Substitutions in a minibinder against YjbR

A tryptophan on a loop of the target, the YjbR protein from Actinomycetes, lies against two helices of a 66-residue minibinder. Nearby are a second loop tryptophan and strands rich in arginine. Every structure and outcome here is computed, so each is a prediction about binding and none is a measurement.

Target sequence: MSSPADVPPEILDRLRPIVGQLPETYEEPAWIGVRWRIRARTVAHVYTPDVQRFPVYAQHVIDDAEPIVMTFRVPVEDLLGLTVAGFPYFRAPWGDNVAAAVLGAHTDWTEIVELLTDSYRELAPKFLAARLAPPGPAAGQPHHVSRRTPGVID

Starting binder sequence: SPAAKLKKEVKKFKGFIDDFQALMKELEGKISESAHSAVMHGIGPVLDYIKEDLLDVLDELEEMER

That first tryptophan is target W31. Binder F20, Q21 and M24 meet it from helix 1, and V39, M40, G44, L47 and D48 from helix 2. Helix 2 also brings V46 and Y49 against target W94, and sets D48, E52, D56 and D59 opposite the target's strand arginines. Each design is made from the best one so far, called the parent, and compared with it.

The first design changes V to D at position 46 and E to Q at position 52, and predicted affinity decreases sharply. In the parent, V46 rests on target W94, while E52 forms salt bridges with target R37 and R73 and hydrogen bonds to T42. The variant cannot be placed reliably. Putting a charge against the indole and removing one beside the arginines could both be costly, but their effects are not separated.

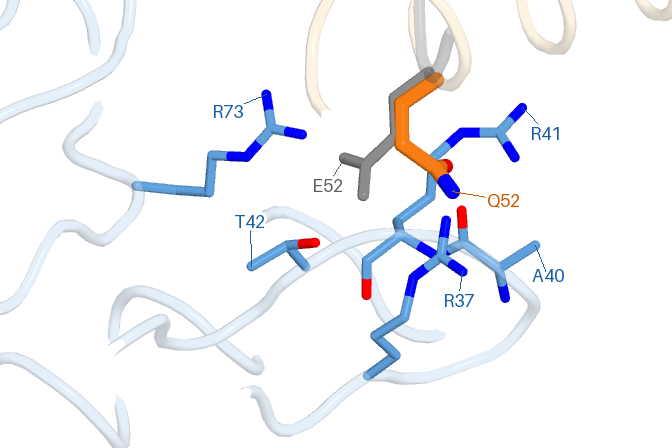
E to Q at binder position 52, overlaid on the parent's pose, with the old side chain gray, the new one orange and target R37, R41, T42 and R73 blue. Each close-up shows one of several predicted models, with close polar atoms joined by dashes; the discussion ignores those that don't recur across predictions.

With V to I at position 46 and L to M at position 55, the design scores level with the parent. I46 lies against target W94 as valine does, and M55 takes over leucine's contact with target R41. Both substitutions preserve nonpolar character and existing partners, and neither is carried forward.

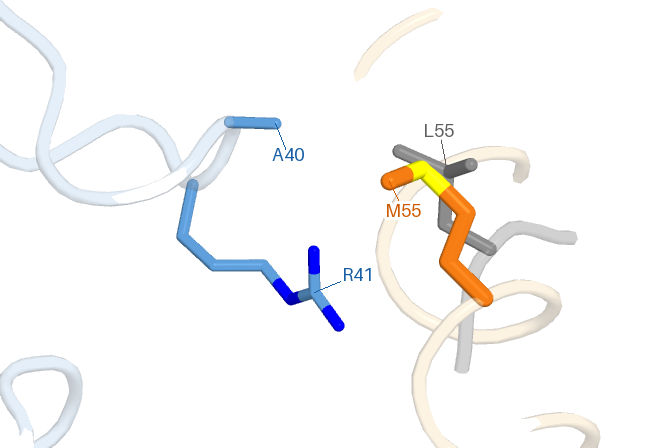
L to M at binder position 55, beside target A40 and R41.

E to A at position 52, made alone, scores far below the parent. Alanine has no carboxylate to pair with target R37 and R73 or to accept hydrogen bonds from the side chain and backbone of T42, and no dependable binding mode emerges. This isolates E52 and suggests that it anchors helix 2 to the target's strands.

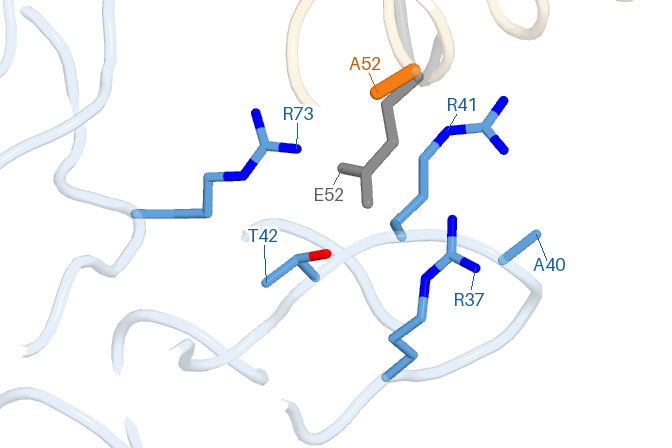
E to A at binder position 52, overlaid on the parent's pose among target R37, R41, T42 and R73.

Changing D to N at position 56 leaves predicted affinity essentially unchanged. The salt bridge to target R41 becomes a hydrogen bond with some packing, while binder L55 loses its contact with that arginine. A neutral amide seems sufficient here, perhaps because binder D59 still supplies a countercharge. The parent stays.

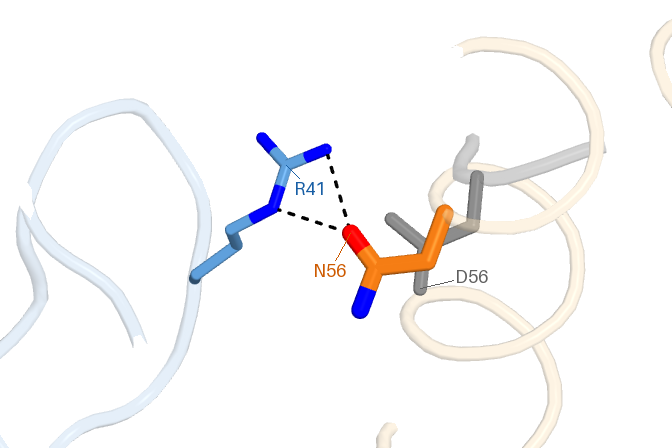
D to N at binder position 56, with target R41.

The next design combines Q to K at position 21 with E to K at position 52. Predicted affinity is much lower. The parent's Q21 touches target W31 and its E52 pairs with target arginines, but the variant has no trustworthy placement. Repulsion between K52 and those arginines is a likely cause, although K21 may contribute.

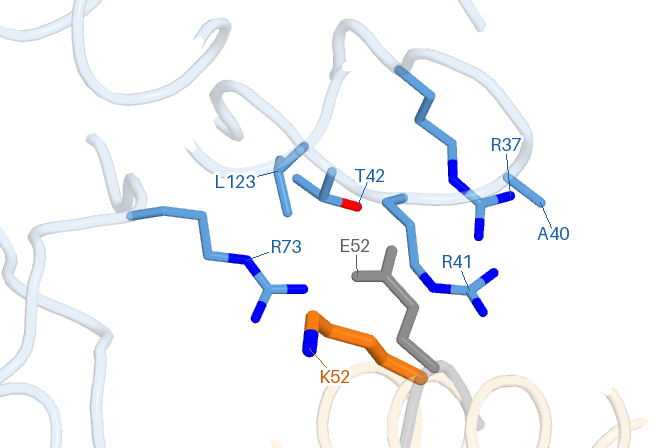
E to K at binder position 52, overlaid on the parent's pose near target R37, R41, T42 and R73.

Predicted affinity decreases steeply with D to Y at position 48 and E to D at position 52 together. In the parent, D48 hydrogen bonds to target W31 and forms a salt bridge with R35. Tyrosine gives up that charge, and aspartate at 52 keeps its charge but is one methylene shorter. The modelled complex is too uncertain to show which matters more.

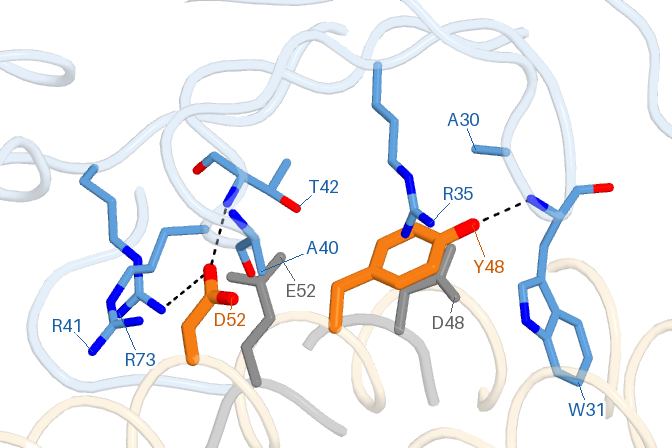
D to Y at binder position 48 and E to D at position 52, with target W31, R35, T42 and R73.

G to A at position 44 scores below the parent. This helix 2 glycine hydrogen bonds through its backbone to target W31. Alanine usually suits a helix better, but its methyl group may obstruct so close an approach. That remains an inference, since the variant's position on the target is unresolved.

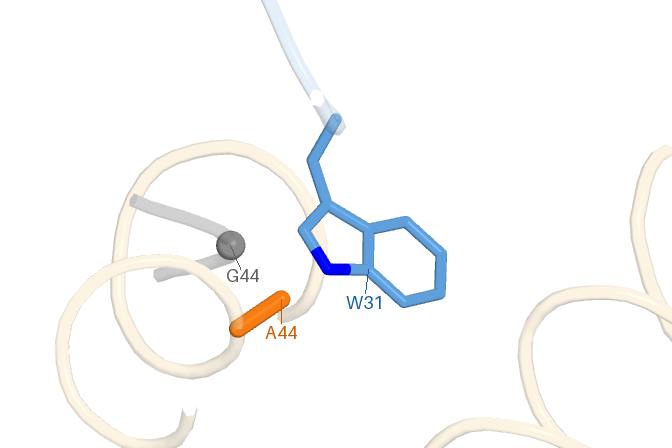
G to A at binder position 44, next to target W31.

For Q to W at position 21 together with Y to W at position 49, predicted affinity is lower. The parent's Y49 fits among target T42, T71, R73, W94 and V98 and hydrogen bonds to T71, while Q21 borders target W31. Either new indole might be too bulky, but there is no reliable structure in which to check.

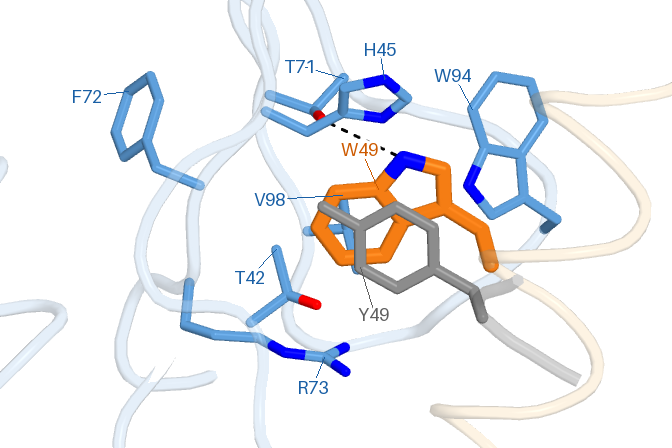
Y to W at binder position 49, among target T42, T71, R73, W94 and V98.

With F to W at position 20, predicted affinity increases. F20 lies against target W31, yet the larger W20 only grazes it. Elsewhere, binder I17 reaches W31, and binder H41 gains contact with target F54 and moves its hydrogen bond from the backbone of target T48 to that of D50. Binder P45 leaves target I32 and H45. The benefit may come from a resettling of the helices. This design becomes the parent.

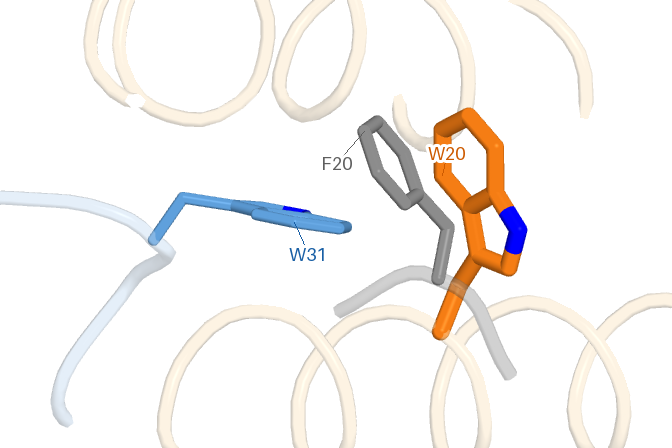
F to W at binder position 20, with target W31.

On the W20 parent, V to S at position 46 decreases predicted affinity. Valine offers a nonpolar surface to target W94, whereas serine is smaller and polar, and the variant is not docked with any certainty. Given the earlier tolerance of isoleucine, the position appears to prefer a hydrophobic side chain.

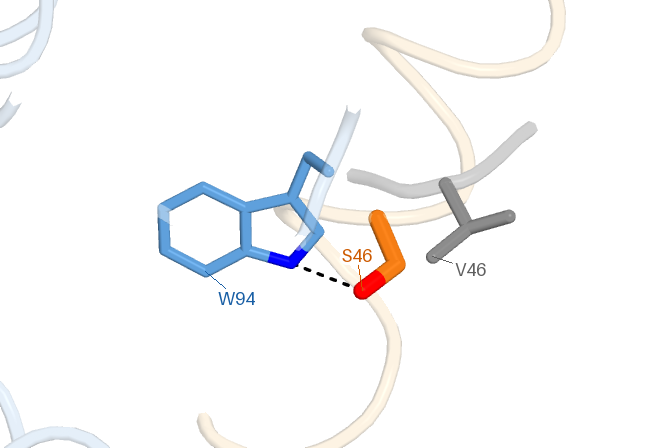
V to S at binder position 46, beside target W94.

A design with S to E at position 34 and E to D at position 60 scores below the parent. S34 hydrogen bonds to target R53 through both side chain and backbone, and E34 replaces this with a salt bridge. Position 60 has no lasting target contact in either form. The recently gained contacts of binder I17 and H41 disappear, so the new ion pair may come at the expense of overall fit, though neither substitution is tested alone.

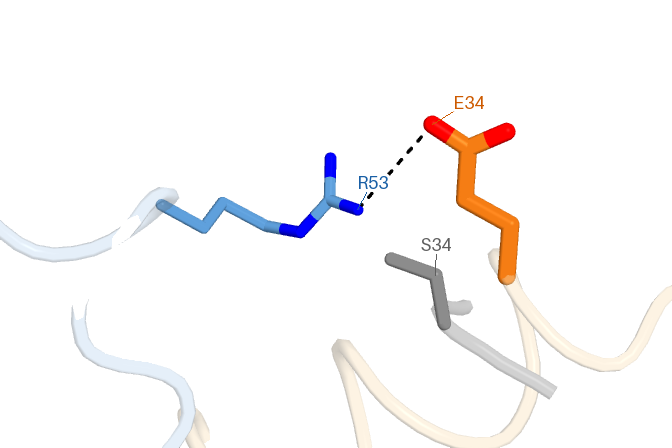
S to E at binder position 34, near target R53, with the parent overlaid on the new pose.

D to W at position 48 brings a large decrease in predicted affinity. An indole cannot reproduce the aspartate's salt bridge with target R35 or accept its hydrogen bond from W31, and no credible complex is obtained. Lost polar pairing and added bulk are both plausible causes.

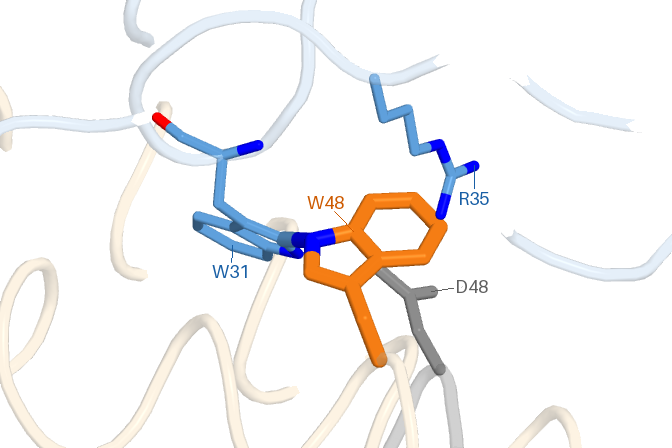
D to W at binder position 48, with target W31 and R35.

After L to K at position 55, predicted affinity is lower. Leucine lies along target R41 and hydrogen bonds to it through the backbone, whereas lysine hardly reaches it. Binder I17 and G44 also lose their interactions with target W31, and binder S37 its hydrogen bond to target D50. A positive side chain may be a poor neighbour for the arginine.

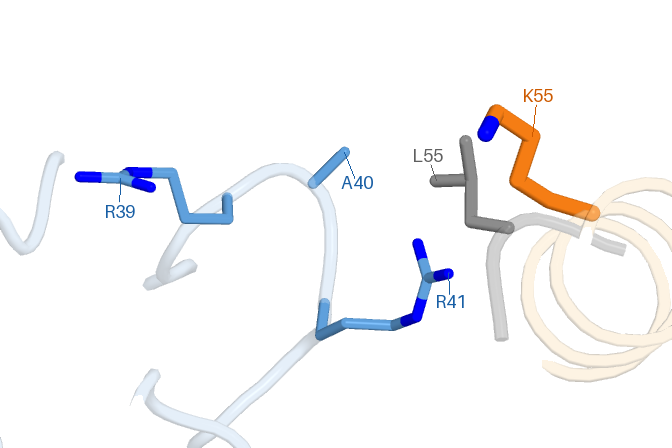
L to K at binder position 55, near target R39, A40 and R41.

L to I at position 55 also scores below the parent. Isoleucine still contacts target R41, but the backbone hydrogen bond is gone, along with the same I17, S37 and G44 interactions. Charge therefore cannot explain both results. Since methionine is tolerated in an earlier paired design, a nonpolar chain without a branch next to the backbone may fit best.

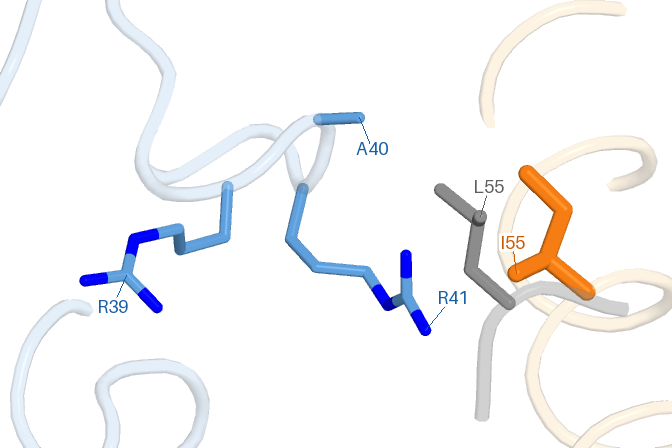
L to I at binder position 55, near target R39, A40 and R41.

Pairing Y to D at position 49 with E to W at position 52 puts the design far below the parent. The first substitution removes the ring that sits against target R73, W94 and V98, and the second removes the carboxylate held by target R37, R73 and T42. The bound arrangement is uncertain. Losing E52 could suffice, so this says little about position 49.

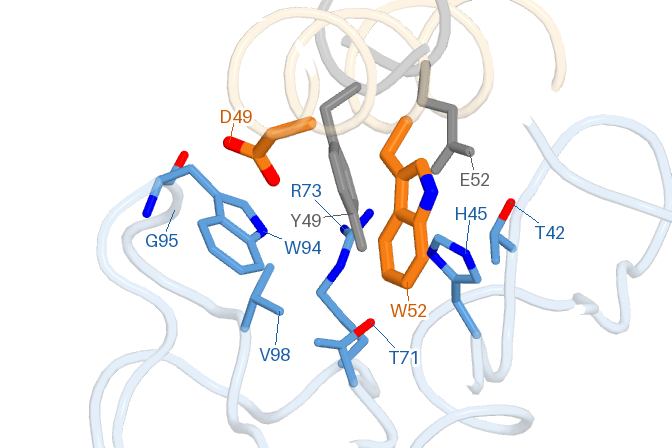
Y to D at binder position 49 and E to W at position 52, with target T42, T71, R73, W94 and V98.

V to I at position 10 increases predicted affinity greatly. Neither residue, in helix 1, keeps up any contact with the target. Elsewhere, binder K25 now touches target M1 and binder P45 meets target W94. The extra methylene may improve packing within the binder, but the contacts do not explain a gain this large. I10 joins W20 in the parent.

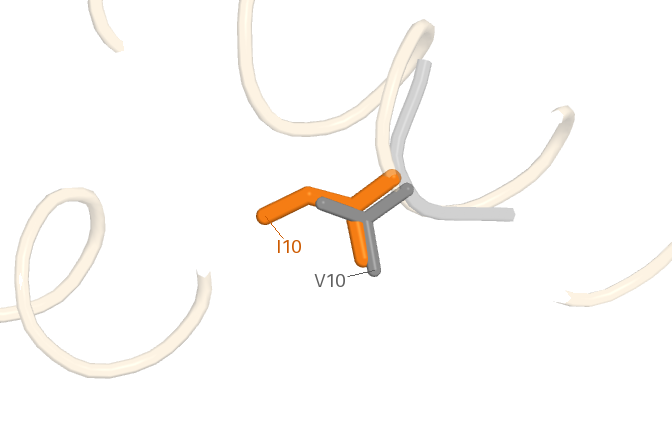
V to I at binder position 10, with no target residue near enough to draw.

With M to L at position 24 and E to D at position 52, predicted affinity is far lower. The parent's M24 only brushes target W31, while its E52 remains engaged with target R37, R73 and T42. The variant finds no convincing placement. Both designs containing D52 fare badly, which suggests that reach matters as well as charge, although each carries another substitution.

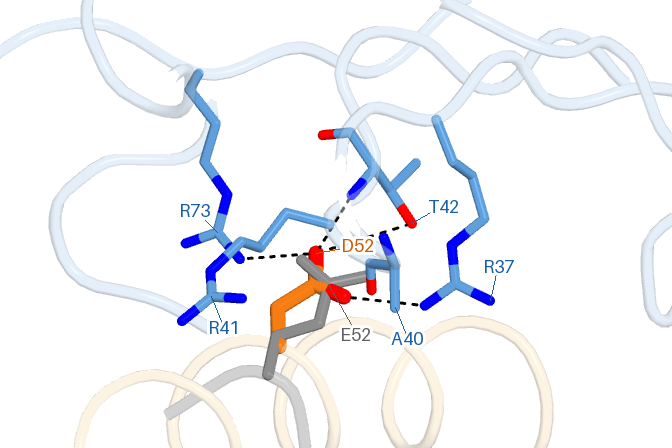
E to D at binder position 52, among target R37, R41, T42 and R73.

The design carrying K to H at position 51 and D to E at position 59 scores above the parent. K51 holds a positive charge close to target R37, whereas the mostly neutral H51 has no persistent target contact. E59 keeps the salt bridge to target R41. Binder M24 settles against target W31, and binder K25 leaves target M1. Relief of repulsion is a reasonable explanation, but the longer acid may also help. Both substitutions are carried forward.

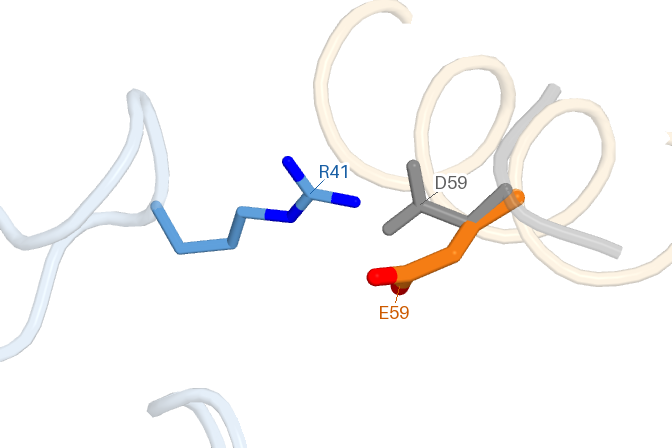
D to E at binder position 59, with target R41.

D to F at position 48 decreases predicted affinity sharply. The phenyl ring lies against target W31 and R35, but the aspartate's hydrogen bond and salt bridge are lost. So are the backbone hydrogen bonds from binder G44 to target W31 and from binder H41 to target W94. New hydrogen bonds from binder M40 and Y49 apparently do not compensate, and the parent keeps D48.

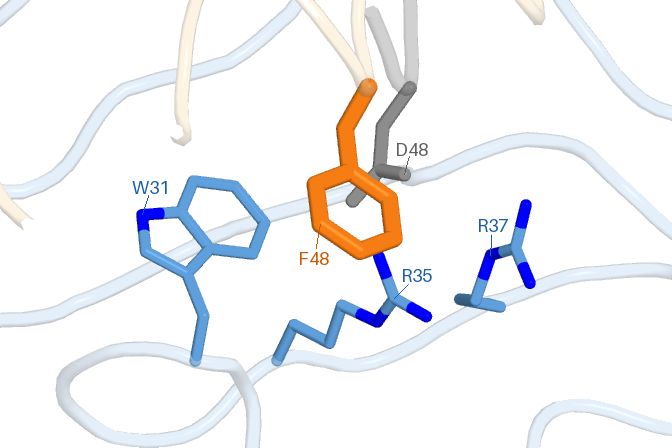
D to F at binder position 48, with target W31, R35 and R37.

The best design overall carries V to I at position 10, F to W at position 20, K to H at position 51 and D to E at position 59. It scores far above the starting design, and its interface is modelled with confidence.

Final binder sequence: SPAAKLKKEIKKFKGFIDDWQALMKELEGKISESAHSAVMHGIGPVLDYIHEDLLDVLEELEEMER

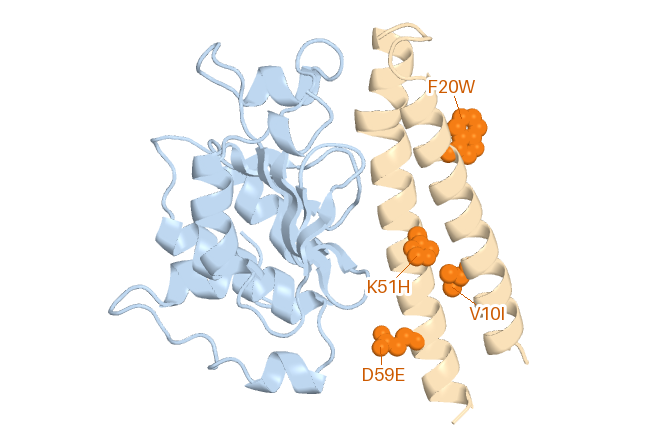
The whole final complex, with the target pale blue, the binder pale orange and the side chains that differ from the start as orange spheres.

The predictions favor a binder that presents well-placed acids to this target's strand arginines. The clearest needs are glutamate at position 52, reaching target R37, R73 and T42, and aspartate at 48, linking target W31 and R35. Around the target's tryptophans they favor glycine at 44, valine or isoleucine at 46, and probably tyrosine at 49, which is never varied alone. Along target R41, leucine suits position 55, aspartate or asparagine serves at 56, and an acid at 59 maintains the salt bridge.

In helix 1, isoleucine at 10 and tryptophan at 20 raise predicted affinity with little or no direct contact, so positions behind the interface deserve attention too. The changes to avoid are replacing E52, putting an aromatic ring at 48, enlarging G44, making 46 polar, and placing lysine or isoleucine at 55. More tentatively, the predictions favor keeping serine at 34 and leaving position 51, next to target R37, free of positive charge.